# Side-chain choices in a minibinder against a MoaD/ThiS family protein

The target is a MoaD/ThiS family protein from the TACK group of archaea, or possibly one domain of it.

Target sequence: MPRVRFRFYLTAREVIGSKEVEVEPPGPTLGEALAALRERLGEKSRVVFDGDGSLKAHYTLIMDGEVIRLPRGLSREIPDGAVIDVLPPVGGG

The site covers a largely hydrophobic face of the target's sheet, the neighbouring loops and a helix, with charged side chains along one edge. The binder has 64 residues arranged in three helices.

Starting binder sequence: PLESISARLERLDEAYDRASARIKRMVVQAIADFKVENGGGQYSAADIRKLFSRLEAVLELMFQ

Structure prediction before any mutation:
Amino acid sequence: MPRVRFRFYLTAREVIGSKEVEVEPPGPTLGEALAALRERLGEKSRVVFDGDGSLKAHYTLIMDGEVIRLPRGLSREIPDGAVIDVLPPVGGG
Amino acid sequence: PLESISARLERLDEAYDRASARIKRMVVQAIADFKVENGGGQYSAADIRKLFSRLEAVLELMFQ
Repeated sequence: MPRVRFRFYLTAREVIGSKEVEVEPPGPTLGEALAALRERLGEKSRVVFDGDGSLKAHYTLIMDGEVIRLPRGLSREIPDGAVIDVLPPVGGG
Repeated sequence: PLESISARLERLDEAYDRASARIKRMVVQAIADFKVENGGGQYSAADIRKLFSRLEAVLELMFQ
């Protein structure tokens, strides 16, 4: 099971209240890592995720300096120790 | 510059964290304006670099 570190920046960091959240998803895909993140955030997950569990459309995920495109990227396997930067391109209020 | 997106983001985040409340509001407004100009959906790496340049200007981060 990979350990995945989500890092939050700018307004996202302020709302989440932490620079980094580490998760250990049950499987190797980005989709599984995001589901684990949603669970770990609890009530704060509404800042990042829509009610159906998908990442809000304006959030950008960056891994290894590259933007990960969704939904295609959800099946991408994430290595152990991966760092994923979470950038909110929109101030949602 | 050849600086990675992540390295630029770290510098922007440090500057944002130190910024006055007024400047932070300007950053939030710049992000909102960028969204309107570029439509909904996900941004390309080129879009993200454009956004970063605007945020650097608001935060008075300059390369000379």

All structures and binding outcomes here come from prediction, and none has been measured. Every mutation is in the binder, and each mutant is built on and compared with the running best, initially the starting design.

## Mutant 1: positions 13 and 48

If aspartate 13 goes to tryptophan and isoleucine 48 to alanine, the binder is predicted to bind far worse. In helix 1, Asp13 forms salt bridges with target Arg13 and Lys19, hydrogen-bonds to the backbone of target Leu10 and rests against target Tyr9. In helix 3, Ile48 covers target Thr60 and Leu87. The mutant cannot be placed reliably, and either lost charge or lost packing could be responsible.

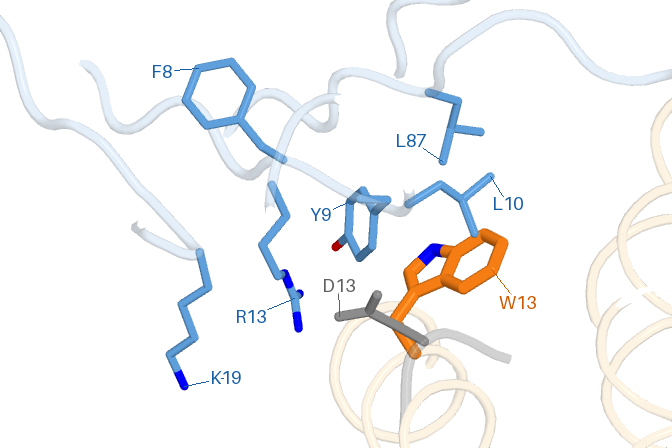
Aspartate 13 to tryptophan, with the old side chain gray, the new one orange, and target residues including Tyr9, Arg13 and Lys19 blue. Throughout, dashed lines are the polar contacts of just the one model drawn; the discussion ignores those that don't recur across predictions.

## Mutant 2: positions 16 and 44

Relative to the running best, tyrosine 16 to leucine with serine 44 to aspartate lowers predicted affinity. Binder Tyr16 lies against target Leu10 and Glu14 and hydrogen-bonds to the glutamate, which a leucine side chain cannot do. Binder Ser44 only grazes target Val67 and Arg69. No dependable pose emerges, but the tyrosine looks the likelier loss.

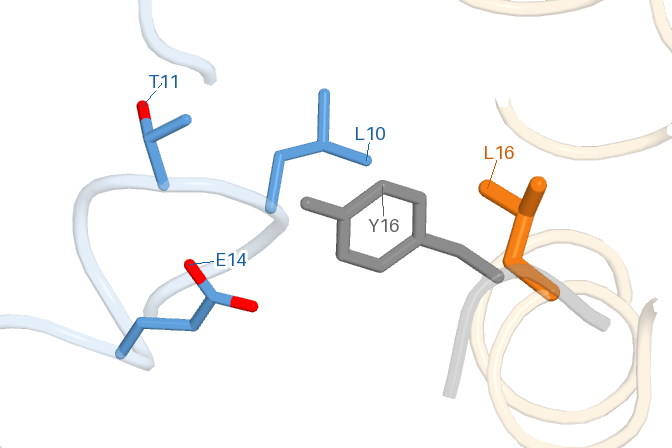
Tyrosine 16 to leucine, beside target Leu10, Thr11 and Glu14.

## Mutant 3: positions 35, 42 and 52

The mutant combining lysine 35 to arginine, glutamine 42 to lysine and phenylalanine 52 to tyrosine is expected to bind less tightly than the running best. Originally, binder Lys35 meets target His58 and Val90, binder Gln42 hydrogen-bonds to the backbone of target Leu70, and binder Phe52 covers target Leu87. Without a trustworthy pose, the three effects cannot be separated.

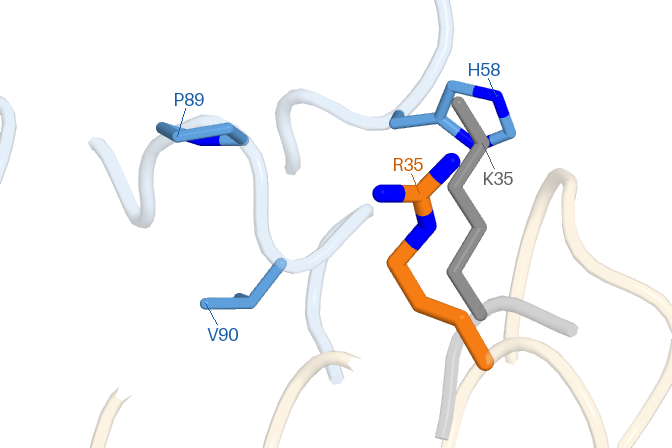
Lysine 35 to arginine, near target His58, Pro89 and Val90.

## Mutant 4: positions 9, 10 and 13

If we change leucine 9 to aspartate, glutamate 10 to methionine and aspartate 13 to asparagine, modelled binding becomes much worse. Binder Leu9 normally sits against target Tyr9 and Leu87, while the two acids pair with target Arg7, Arg13 and Lys19. The mutant has no convincing placement, plausibly because it removes charge from a polar patch and adds it to a greasy one.

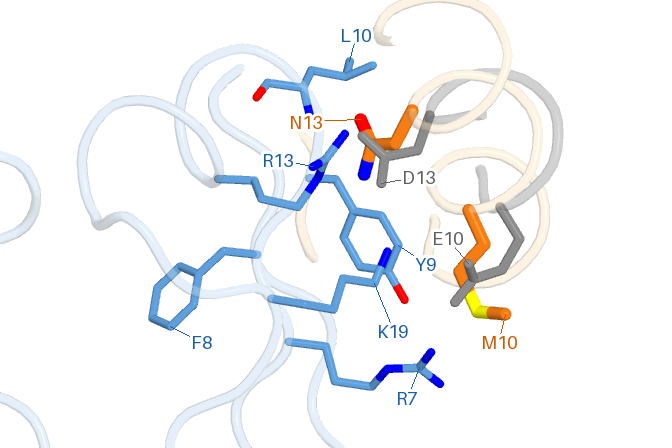
Aspartate 13 to asparagine and glutamate 10 to methionine, laid onto the earlier pose beside target Arg7, Arg13 and Lys19.

## Mutant 5: position 31

Isoleucine 31 to phenylalanine keeps predicted affinity about level with the running best. From helix 2, Ile31 touches target Pro89 and Val90. The ring keeps Val90 and exchanges Pro89 for target Leu10 and Pro88, while the backbone hydrogen-bonds to that of target Gly91. The added contacts bring no evident benefit, and isoleucine stays.

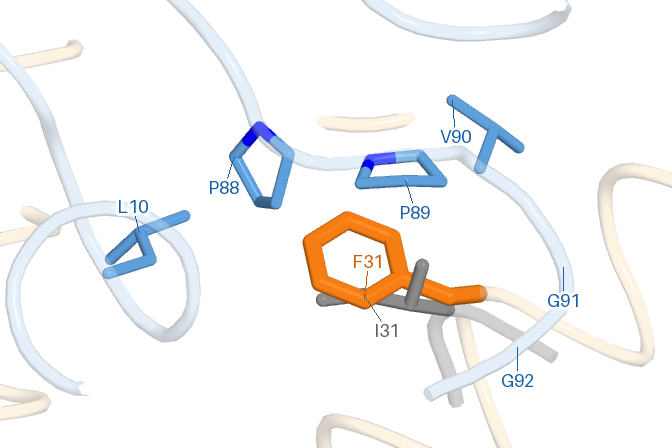
Isoleucine 31 to phenylalanine, with target Leu10 and Pro88 through Gly92.

## Mutant 6: positions 9 and 52

The mutant carrying leucine 9 to glutamate and phenylalanine 52 to valine is predicted to bind less tightly than the running best. Both original side chains contact target Leu87. The new arrangement is uncertain, but a carboxylate and a shorter side chain would presumably cover that leucine poorly.

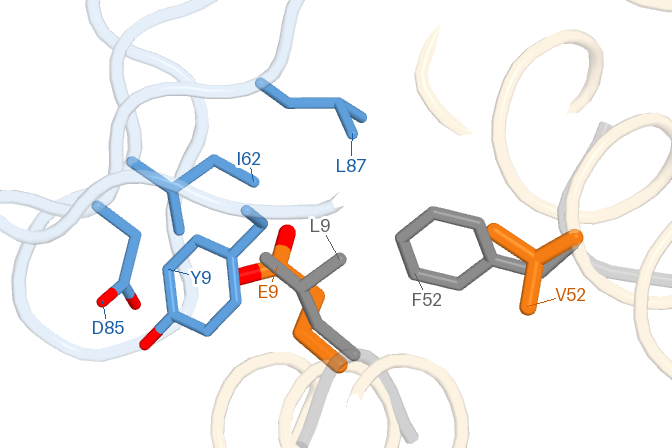
Leucine 9 to glutamate and phenylalanine 52 to valine, overlaid on the earlier pose near target Tyr9, Asp85 and Leu87.

## Mutant 7: positions 13, 41 and 55

If aspartate 13 goes to proline, glycine 41 to asparagine and leucine 55 to phenylalanine, the binder is expected to bind worse. Binder Gly41 and Leu55 hardly reach the target, whereas proline gives up the aspartate's salt bridges and may distort helix 1. That makes proline the natural suspect, though there is no reliable pose to check.

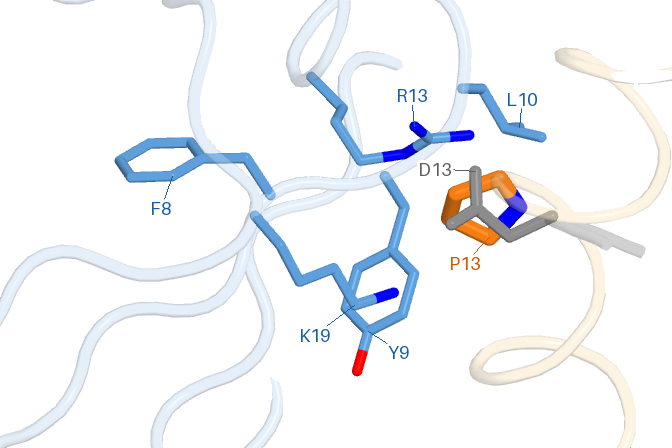
Aspartate 13 to proline, superimposed on the earlier pose by target Tyr9, Arg13 and Lys19.

## Mutant 8: position 31

Against the running best, isoleucine 31 to methionine raises predicted affinity. Methionine retains target Val90 and trades target Pro89 for Leu10 and Pro88. Phenylalanine reaches the same residues without a gain, so reach alone is no explanation; perhaps the slender, flexible chain fits more comfortably. Met31 is carried forward.

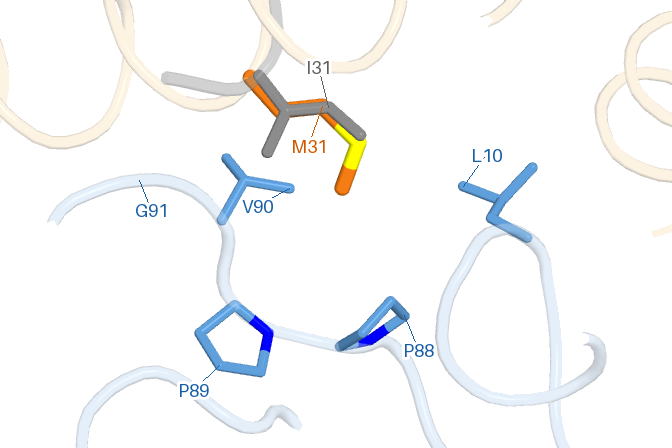
Isoleucine 31 to methionine, among target Leu10, Pro88, Pro89 and Val90.

## Mutant 9: positions 16, 35 and 38

The mutant with tyrosine 16 to leucine, lysine 35 to leucine and asparagine 38 to leucine is computed to bind far less tightly than the running best. Binder Tyr16 again loses its hydroxyl for target Glu14, binder Lys35 is replaced beside target His58, and binder Asn38 has no consistent contact to lose. No credible pose results. Two setbacks now implicate the tyrosine, though neither isolates it.

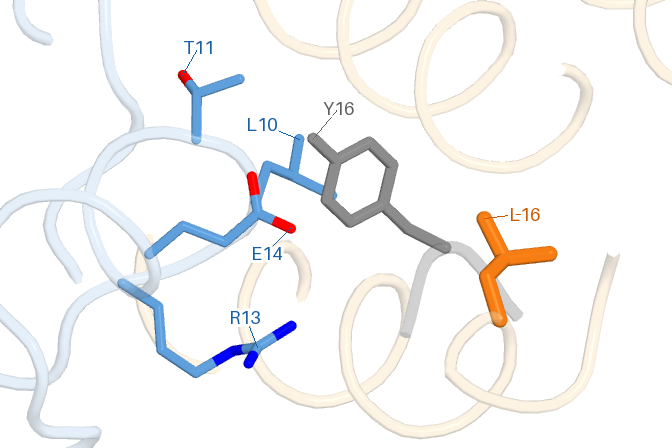
Tyrosine 16 to leucine, laid onto the earlier pose next to target Leu10, Arg13 and Glu14.

## Mutant 10: positions 5, 9 and 55

If we mutate isoleucine 5 to valine, leucine 9 to methionine and leucine 55 to aspartate, predicted binding is far worse. In the running best, Ile5 meets target Ile62, Leu9 meets target Tyr9 and Asp85, and Leu55 brushes target Leu10. The mutant's placement is unresolved. Altered packing may contribute, as may a charge that unsettles the binder's own fold.

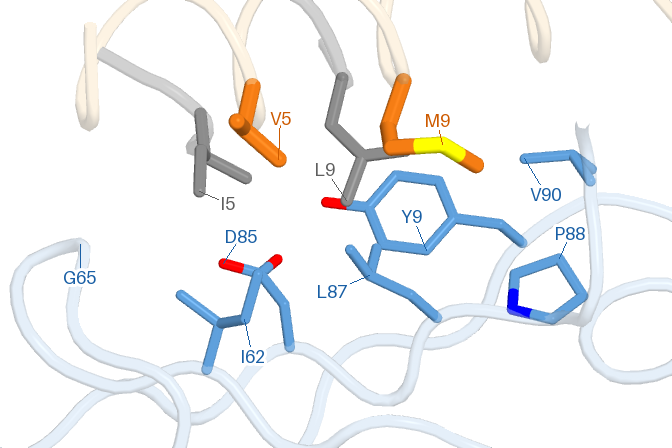
Leucine 9 to methionine and isoleucine 5 to valine, facing target Tyr9, Ile62, Asp85 and Leu87.

## Mutant 11: positions 5, 9 and 12

Compared with the running best, isoleucine 5 to valine, leucine 9 to valine and leucine 12 to serine sharply lower computed affinity. The first two shorten side chains that reach target Ile62 and Tyr9, while binder Leu12 only skims target Leu10. No reliable complex emerges. All three replacements are smaller and less suited to a helix, so both packing and helix 1 may suffer.

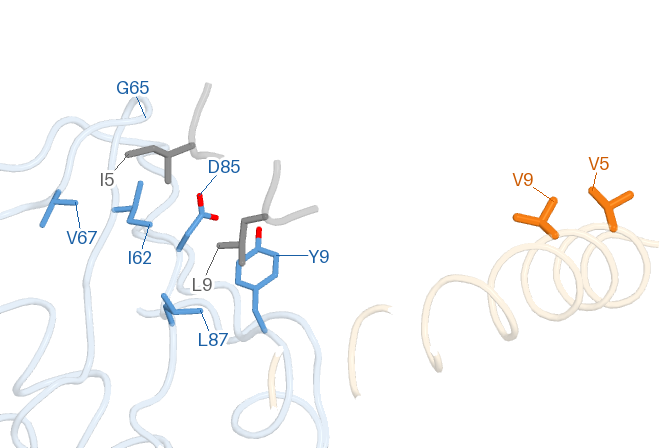
Leucine 9 to valine and isoleucine 5 to valine, overlaid on the earlier pose against target Tyr9, Ile62 and Leu87.

## Mutant 12: positions 5 and 17

The mutant pairing isoleucine 5 to leucine with aspartate 17 to methionine is predicted to bind more tightly than the running best. Binder Leu5 keeps the contact with target Ile62. Binder Met17 gives up a salt bridge to target Arg13 and lies along both Arg13 and Glu14, probably using their aliphatic stems. In the binder's loop, Gln42 gains a hydrogen bond to the backbone of target Ile68, and Gly40 loses one to target His58. Both mutations are kept, and neither can claim the gain alone.

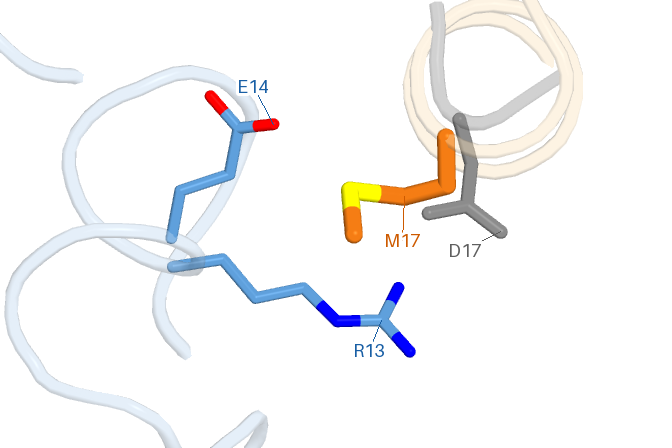
Aspartate 17 to methionine, alongside target Arg13 and Glu14.

## Mutant 13: positions 41, 45 and 48

If glycine 41 goes to lysine, alanine 45 to valine and isoleucine 48 to leucine, the binder is expected to bind better. Binder Ile48 at this stage contacts only target Thr60, whereas leucine also reaches target Ile62 and Val67. Binder Lys41 and Val45 make only glancing contact. The Gly40 bond to target His58 returns, while the Gln42 bond to target Ile68 and the Leu9 contact with target Asp85 disappear. Fuller coverage of the sheet is a plausible cause, but the three mutations are tested, and carried forward, together.

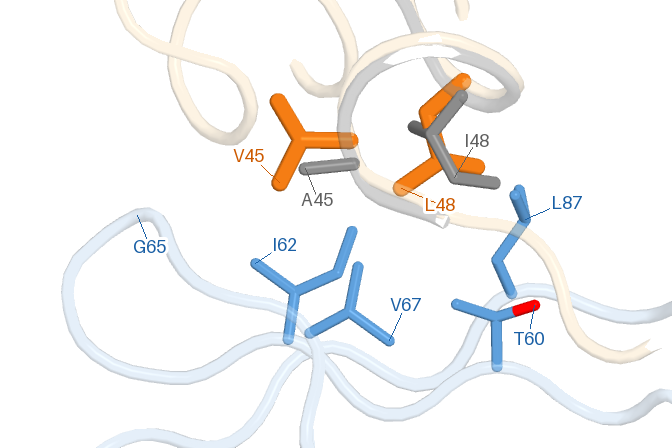
Isoleucine 48 to leucine and alanine 45 to valine, over target Thr60, Ile62, Gly65 and Val67.

## Mutant 14: positions 6 and 48

With the running best as baseline, serine 6 to tyrosine plus leucine 48 to isoleucine greatly lowers predicted affinity. Binder Ser6 hydrogen-bonds to target Asp85, but tyrosine turns to target Arg7. Binder Ile48 scarcely reaches the sheet, and packing is lost between Leu9 and target Leu87 and between Glu10 and target Tyr9. Since earlier designs accommodate isoleucine, the bulky tyrosine may well share the blame.

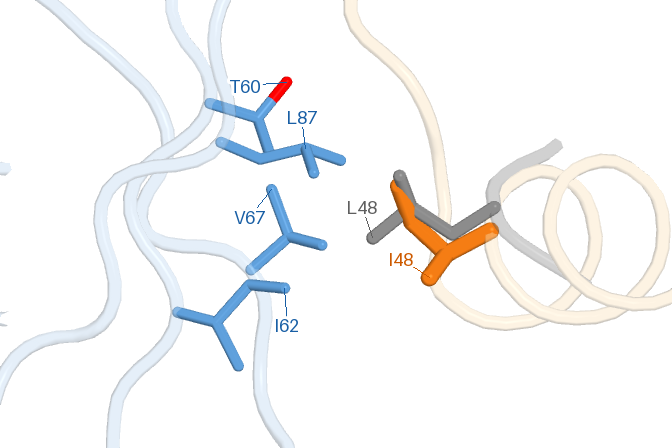
Leucine 48 to isoleucine, opposite target Thr60, Ile62, Val67 and Leu87.

## Mutant 15: positions 44 and 45

The mutant with serine 44 to aspartate and valine 45 to alanine is expected to bind about as well as the running best. Both positions stay at the fringe near target Val67, and the aspartate forms no salt bridge with nearby target Arg69. Neither is kept, but this tolerance points further toward binder Tyr16 as the loss in mutant 2.

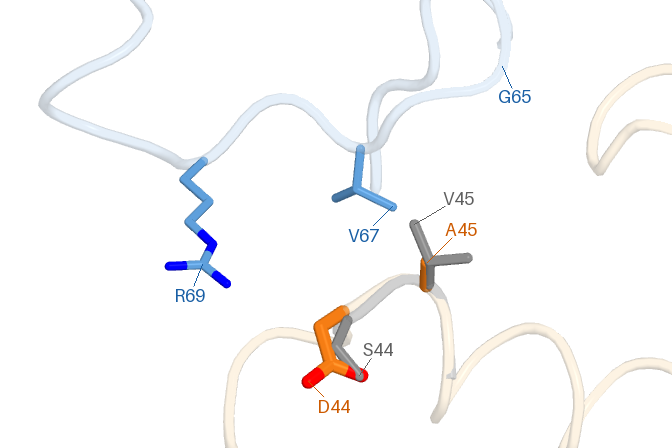
Serine 44 to aspartate and valine 45 to alanine, near target Gly65, Val67 and Arg69.

## Mutant 16: positions 31 and 43

If we change methionine 31 to leucine and tyrosine 43 to isoleucine, modelled binding worsens. Binder Leu31 holds target Val90 but loses target Leu10 and Pro88. Binder Ile43 also leans on Val90, in place of the tyrosine's backbone hydrogen bond to target Arg69. The loop loses its bonds to target His58 and Leu70, although binder Gln42 picks up Arg69. Either shorter reach or a rearranged loop could explain the decline.

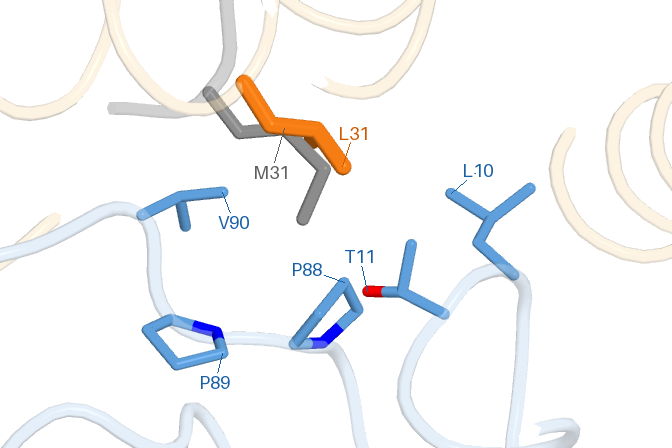
Methionine 31 to leucine, with target Leu10, Pro88 and Val90.

## Mutant 17: position 45

Valine 45 to alanine alone leaves computed affinity near that of the running best. Alanine still brushes target Val67 and loses only a faint contact with target Gly65. Valine stays, though it probably contributes little to the gain in mutant 13.

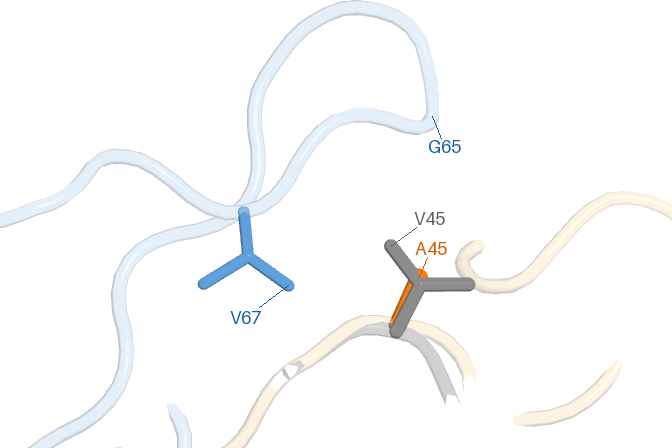
Valine 45 to alanine, beside target Gly65 and Val67.

## Mutant 18: position 48

The leucine 48 to phenylalanine mutant is predicted to bind far less tightly than the running best. The ring keeps target Thr60 and Val67 but exchanges target Ile62 for Leu87. Farther away, binder Met31 loses target Pro88, and the loop trades its bonds to target His58 and Leu70 for contacts with target Arg69 and Val90. The ring seems too bulky to fit without shifting the binder.

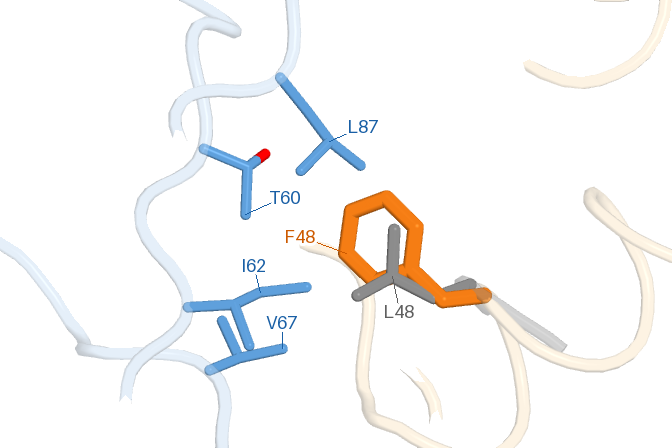
Leucine 48 to phenylalanine, against target Thr60, Ile62, Val67 and Leu87.

## Mutant 19: position 13

If aspartate 13 goes to valine, the binder is predicted to bind much worse. Valine's side chain can neither pair with target Arg13 and Lys19 nor hydrogen-bond to the backbone of target Leu10, and no dependable pose remains. This single mutation is the clearest evidence for the aspartate, and agrees with the mutants containing tryptophan, asparagine or proline there.

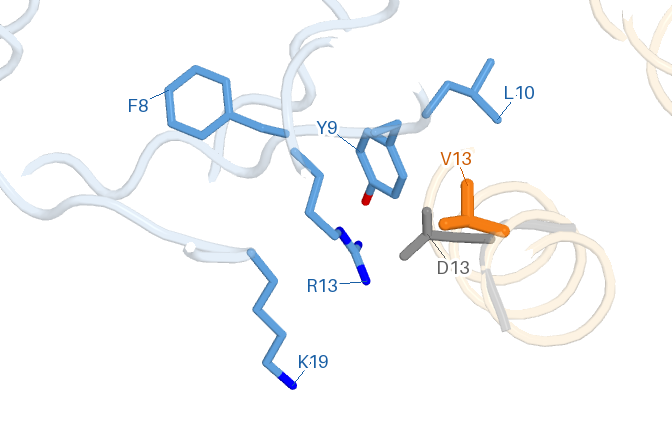
Aspartate 13 to valine, amid target Tyr9, Leu10, Arg13 and Lys19.

## What this target wants from a binder

The best design overall is mutant 13, predicted to bind far better than the start, with a confidently modelled interface. It differs from the start by carrying Leu5, Met17, Met31, Lys41, Val45 and Leu48.

Final binder sequence: PLESLSARLERLDEAYMRASARIKRMVVQAMADFKVENGGKQYSVADLRKLFSRLEAVLELMFQ

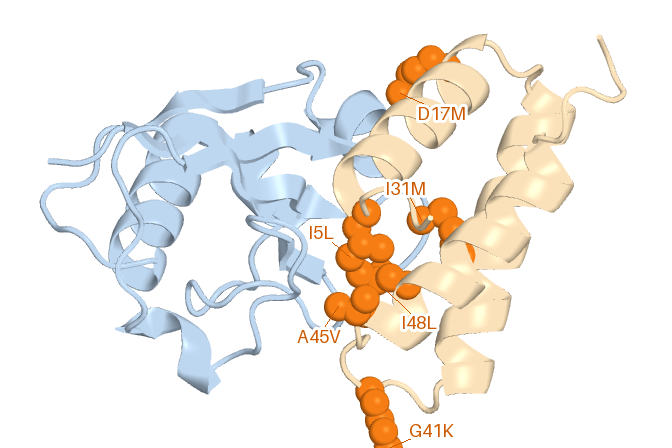
The whole final complex, with the target pale blue, the binder pale orange and side chains that differ from the start as orange spheres.

At the charged edge, the predictions favor binder Asp13 facing target Arg13 and Lys19. They also favor keeping Glu10 for target Arg7 and Lys19, Tyr16 for target Glu14 and Ser6 for target Asp85, though these three are changed only in combinations. Binder Lys24 pairs with target Glu14 but is never varied.

For packing, shape appears to matter more than bulk. The predictions favor flexible Met31 against target Leu10, Pro88 and Val90, and medium-sized Leu48 over target Thr60, Ile62 and Val67. With less direct support, they favor Leu9 and Phe52 on target Leu87, Leu5 on target Ile62, and Met17 along the target helix. Binder positions 44 and 45 tolerate the changes tried.

The changes to avoid, on these predictions, are removing the acid at binder position 13, placing phenylalanine at 48, shrinking or charging the hydrophobic face of helix 1, and disturbing the loop's hydrogen bonds to target His58 and Leu70.